Biochemist: A lone aromatic residue, a phenylalanine, sits among the strands of this site on the ATP synthase epsilon chain from Dolosicoccus paucivorans. The binder is a 71-residue helical miniprotein.

The target sequence is: MEQKKSKYIHVQIFSPQGLIYDDFAYSCHVESVIGGMTLLPNHAPILIALAIDAVKVTRKDHRDQDKVDFIAVNGGVLEMRHNRIEIVSNSAINAKDIDEAKVAVEKQRAQEQLEDAKATNDKVAFKRAQISLERAINMLNVSNKR

The starting binder is: MEKLTDEEARLAIKIAKLLAQAKSEEERKELAKILIEGGGEWVIKALKKIAEEGPGEDREIAIKALKILEQ

How do they meet?

Structural biologist: The binder's first two helices lie across the target's strands, including that phenylalanine, F14. All the structures and binding effects here come from computational prediction, not laboratory measurement.

Biochemist: The first round is I34V, in the binder's second helix. Would you keep it or drop it?

Structural biologist: Keep it; predicted binding improves greatly, and this becomes the parent sequence. Isoleucine rests against the target's A49 and G76, while valine, one carbon smaller, touches only A49. Elsewhere, binder E41 gains a salt bridge to target R128. Perhaps the smaller side chain lets the helix settle more comfortably.

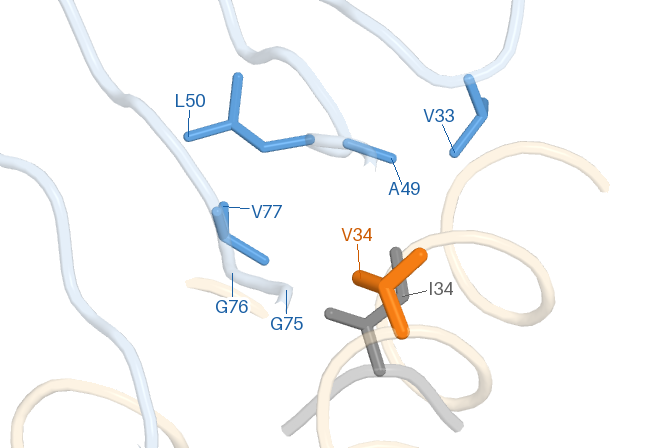
I34V near target A49 and G76, with the old side chain gray, the new one orange and target residues blue. Dashes in these pictures mark polar contacts in a single prediction; the text goes by what most predictions agree on, which may be fewer bonds.

Biochemist: With E30K, on the same helix, does the binder become less sticky?

Structural biologist: No, it is predicted to be about equally sticky, so E30 stays. Glutamate lies against target V33, whereas lysine only grazes the target's I34 and A49. These neighbors are uncharged, which may be why reversing the charge matters little.

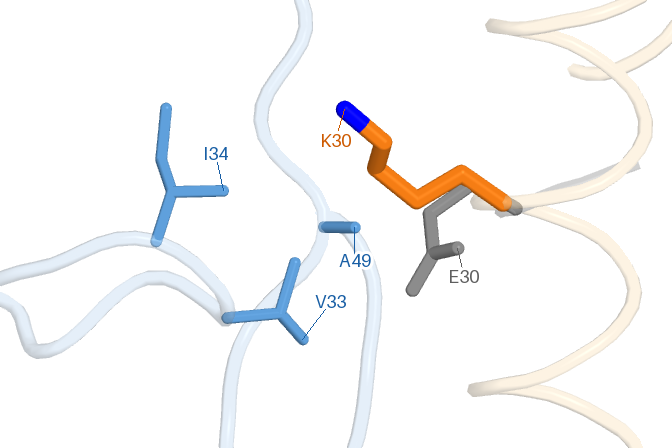
E30K beside target V33, I34 and A49.

Biochemist: What would you expect from E27Q, also in the second helix?

Structural biologist: Expect stronger binding, and the substitution joins the parent sequence. Glutamate hardly reaches target L47, but glutamine hydrogen-bonds to its backbone. An amide can donate a hydrogen bond where a charged carboxylate cannot, which plausibly explains the gain.

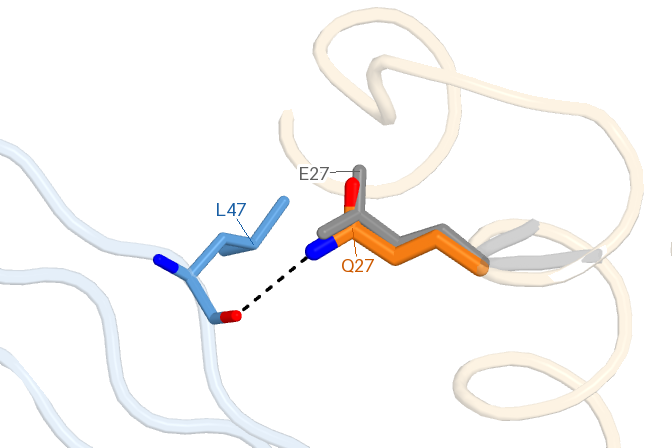
E27Q beside target L47.

Biochemist: Does E7S, in the first helix, make the binder stickier?

Structural biologist: No, about equally sticky in the prediction, so E7 remains. Glutamate brushes the target's loop at P16 and G18, and serine hydrogen-bonds to the backbone of both. Such bonds may merely replace bonds to water.

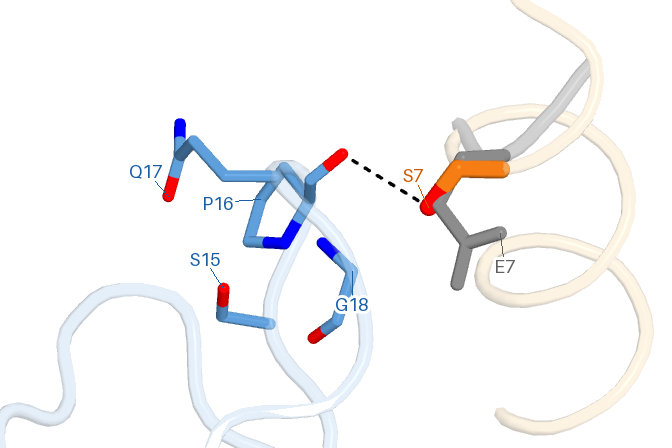
E7S by the target loop containing P16 and G18.

Biochemist: Would you keep or drop Q27N?

Structural biologist: Either way; predicted binding hardly shifts, and the parent sequence retains glutamine. The shorter asparagine still bonds to the backbone of target L47, and binder L31 picks up target I48. The amide seems to matter more than its reach.

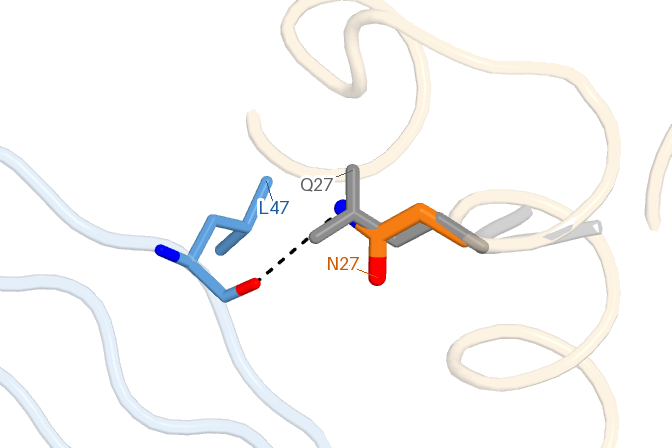
Q27N next to target L47.

Biochemist: Does E30Q leave the binder less sticky?

Structural biologist: No, computed binding is much the same, and it isn't adopted. Glutamine sits against target V33 and A49 just as glutamate does, so the negative charge appears dispensable.

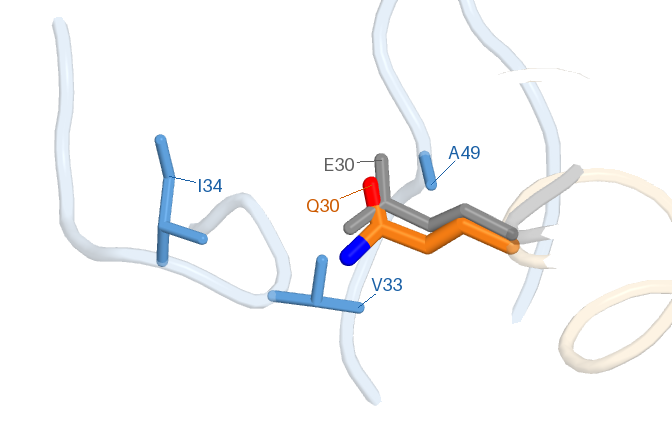
E30Q with target V33 and A49.

Biochemist: What do you expect of L18M, in the first helix?

Structural biologist: Expect roughly unchanged binding, so leucine stays. It covers target V77, E79 and V88, and the more flexible methionine keeps those while extending to E86. Either nonpolar side chain seems to cover this patch adequately.

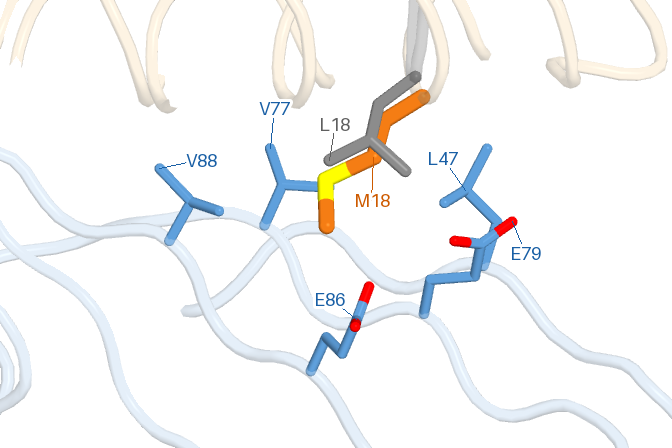
L18M over target V77, E79, E86 and V88.

Biochemist: Does L35Q, in the second helix, make it stickier?

Structural biologist: No, the model has it about equally sticky, and L35 is retained. Glutamine gives up leucine's contact with target V77, but the binder's backbone still hydrogen-bonds to target N90. Binder L11 loses target P16 and binder L31 loses target L47, while binder K14 gains a salt bridge to target E79. The changes may offset each other.

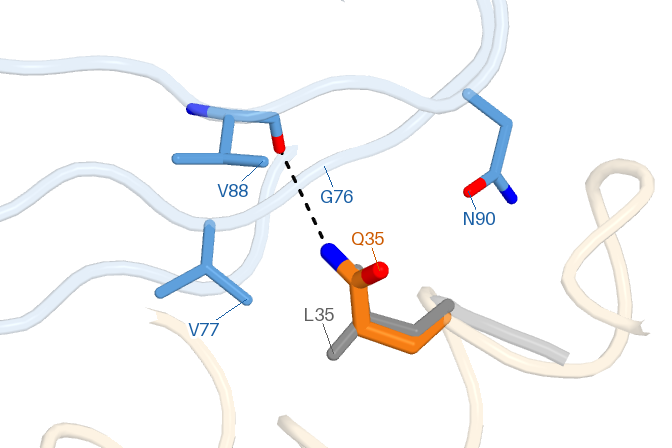
L35Q near target V77 and N90.

Biochemist: Keep or drop E30I?

Structural biologist: Either way; predicted binding holds steady, so glutamate remains. Isoleucine only skims target V33 and A49, where glutamate makes fuller contact. With lysine and glutamine also neutral, this position looks tolerant.

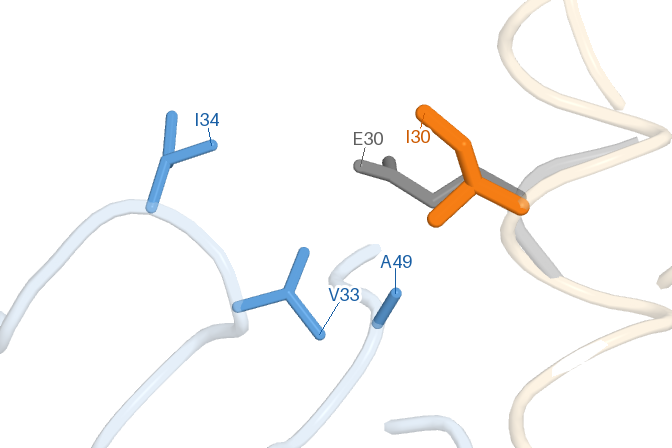
E30I alongside target V33 and A49.

Biochemist: This round pairs L11Y, in the first helix, with G38N, in the loop after the second. Is the binder less sticky?

Structural biologist: No, it is predicted to be stickier, and both enter the parent sequence. Tyrosine keeps leucine's contacts with target F14, S15, P16 and V88 and adds S89. It also hydrogen-bonds to the backbone of S89 and N90 and to the N90 side chain. A ring tipped with a hydroxyl suits a nonpolar patch with a polar rim.

At binder position 38, glycine offers just a backbone hydrogen bond to target R135. Asparagine lies against I131 and R135, hydrogen-bonds to R135 and the N74 backbone, and bonds to N90 through its own backbone. Binder L31 gains target I48, while binder W42 loses its bond to N90. This round can't divide the credit between the substitutions.

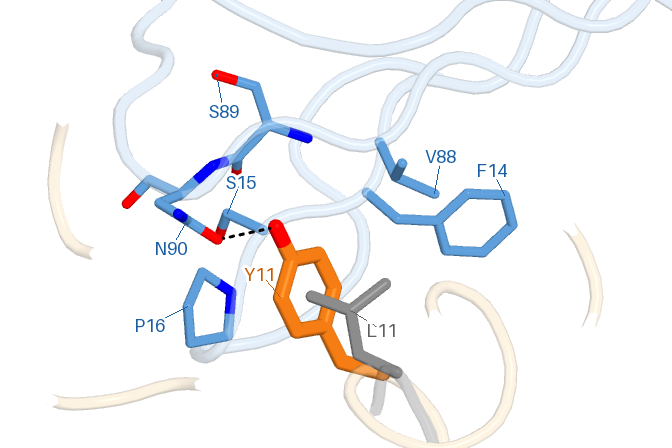
L11Y among target F14, P16, V88, S89 and N90.

Biochemist: What would you expect from L35I together with G39Q, in that same binder loop?

Structural biologist: Expect much weaker binding, so neither is kept. Isoleucine still touches target V77, but the backbone bond from position 35 to target N90 disappears. Glutamine presses against N90, which glycine scarcely touches. Binder Y11 loses its bond to the N90 side chain, and binder L31 loses target I48. Disturbed bonding around N90 is a plausible cause, but either substitution could be responsible.

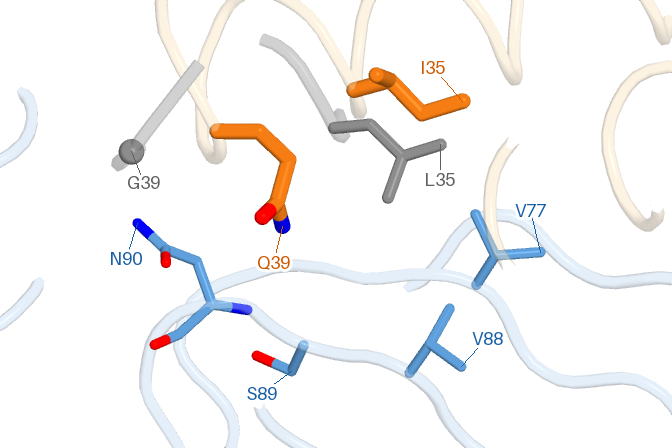
L35I and G39Q near target V77 and N90.

Biochemist: Do Q21E, in the first helix, and E37D, in the second, make it stickier?

Structural biologist: No, about equally sticky by prediction, and the parent sequence stands. Q21 only grazes target L47 and E79, and glutamate there puts a negative charge near E79. Aspartate at 37 preserves glutamate's contact with target I131, while binder K33 ends up near the similarly charged target K127. The contacts don't explain why these repulsions carry no evident cost.

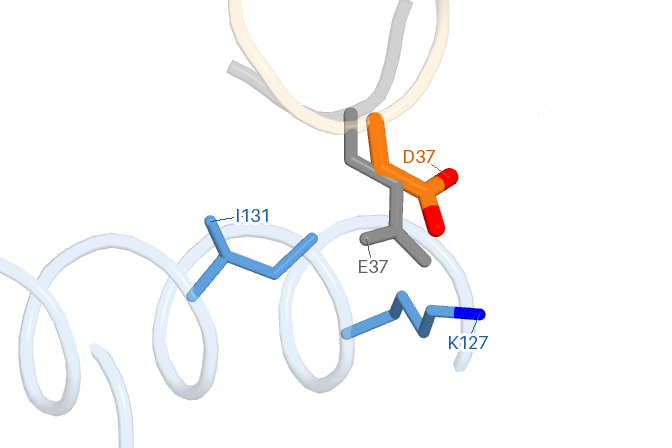
E37D beside target K127 and I131.

Biochemist: Would you keep L18F or drop it?

Structural biologist: Either way; modelled binding barely moves, so leucine stays. Phenylalanine adds target L47 to leucine's V77, E79 and V88, and binder Q21 gains a hydrogen bond to E79. As with methionine, there seems to be room for more bulk but no reward.

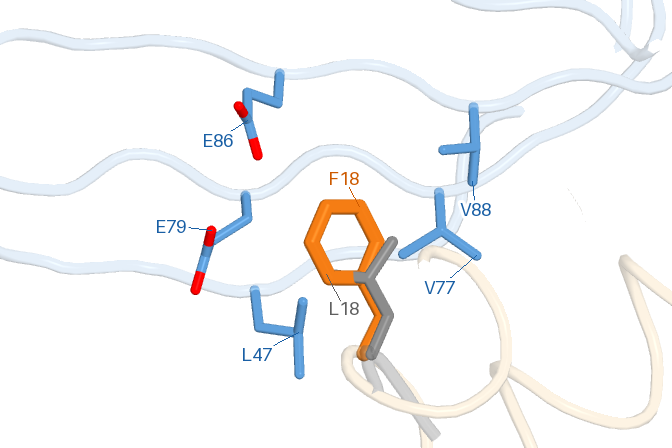
L18F over target L47, V77, E79 and V88.

Biochemist: With L31M, in the second helix, does it become less sticky?

Structural biologist: No, predicted stickiness is about the same, and L31 remains. Leucine touches target L47, I48, A49 and V77, while methionine reaches only L47 and V77. Covering those nonpolar side chains may be enough.

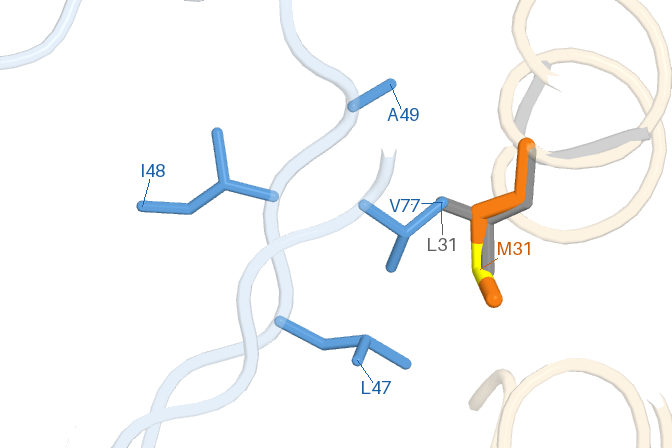
L31M against target L47, I48, A49 and V77.

Biochemist: What do you expect from K67E, in the fourth helix?

Structural biologist: Expect essentially unchanged binding, so it isn't carried forward. Neither lysine nor glutamate makes a lasting contact with the target, which probably explains the indifference. Binder E7 comes to rest on target G18, without apparent benefit.

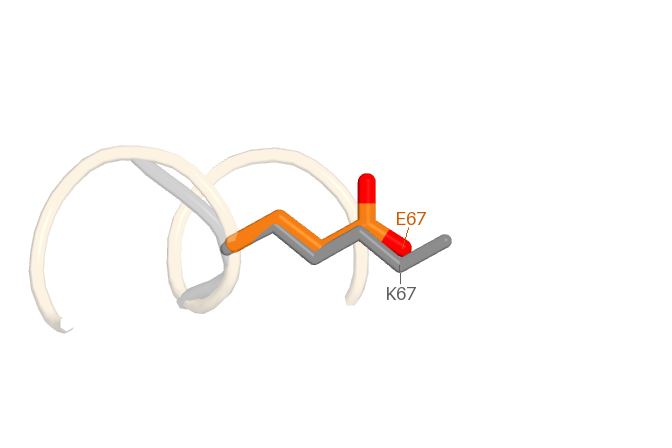
K67E, with no target residue close enough to be drawn.

Biochemist: Does V34F make the binder stickier?

Structural biologist: No, far less sticky in the prediction, and valine stays. Phenylalanine touches target V33, G75 and G76 as well as valine's A49. But binder E30 loses target V33 and A49, and binder L31 loses target I48, although binder E7 gains target Q17 and G18. The ring probably wedges the second helix out of place. Valine outdoing both isoleucine and phenylalanine suggests that space is tight.

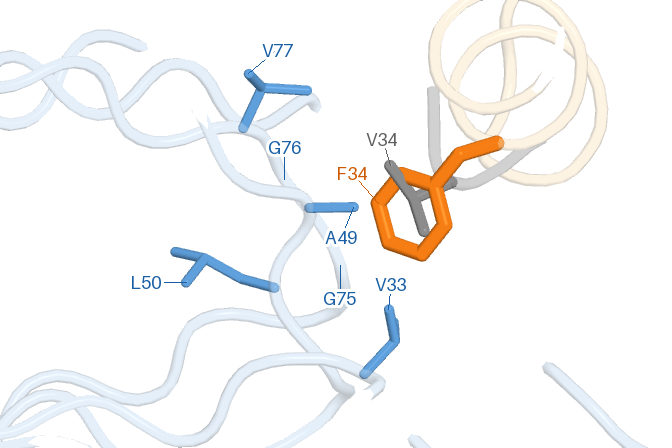
V34F among target V33, A49, G75 and G76.

Biochemist: Would you keep or drop Y11S?

Structural biologist: Drop it; predicted binding suffers. Serine bonds to the backbone of target S15 but gives up tyrosine's packing and its bonds to S89 and N90. Binder L18 loses target V88, and binder E30 loses target V33 and A49. New contacts from binder E7 to target Q17 and G18, and a backbone bond between binder E8 and target P16, don't compensate. A hydroxyl apparently isn't enough without the ring's bulk and reach.

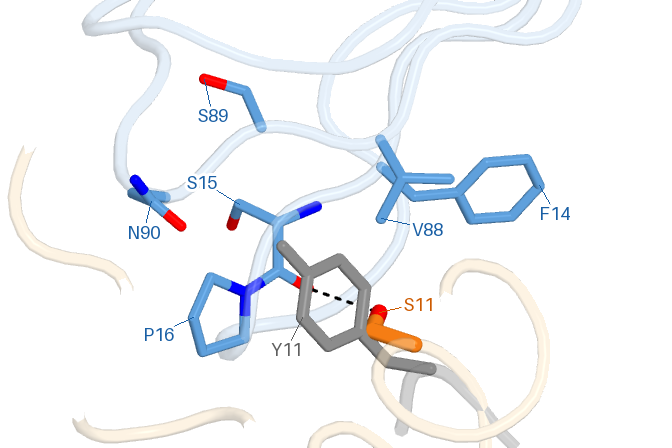
Y11S among target F14, S15, P16, S89 and N90.

Biochemist: Which design comes out best overall?

Structural biologist: The one carrying L11Y, E27Q, I34V and G38N. It is predicted to bind far better than the start, with a confidently modelled interface.

Its sequence is: MEKLTDEEARYAIKIAKLLAQAKSEEQRKELAKVLIENGGEWVIKALKKIAEEGPGEDREIAIKALKILEQ

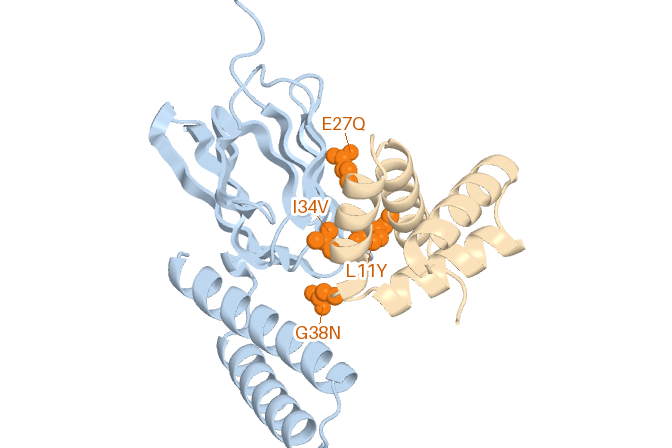
The final complex, with the target pale blue, the binder pale orange and side chains that differ from the start as orange spheres.

Biochemist: So what does this target want from a binder?

Structural biologist: The predictions favor nonpolar cover over its strands, edged with hydrogen bonds. Binder I15, L18, L31 and L35 cover the target's L47, V77 and V88, and binder W42 rests on target P16. Binder K14 lies on target F14 and pairs with E86, though K14, I15 and W42 are never varied.

They favor tyrosine at binder position 11, spanning target F14 to N90, an amide at 27 for the L47 backbone, and a compact valine at 34 against A49. Asparagine at 38 links target N74, N90 and R135, although its separate contribution is unknown. Binder positions 7, 18, 30, 31 and 67 tolerate the alternatives tried.

They disfavor a bulky ring at 34, serine in place of tyrosine at 11, and the combination of L35I and G39Q beside target N90. Touching more of the target does not by itself improve predicted binding, particularly when it displaces neighboring contacts.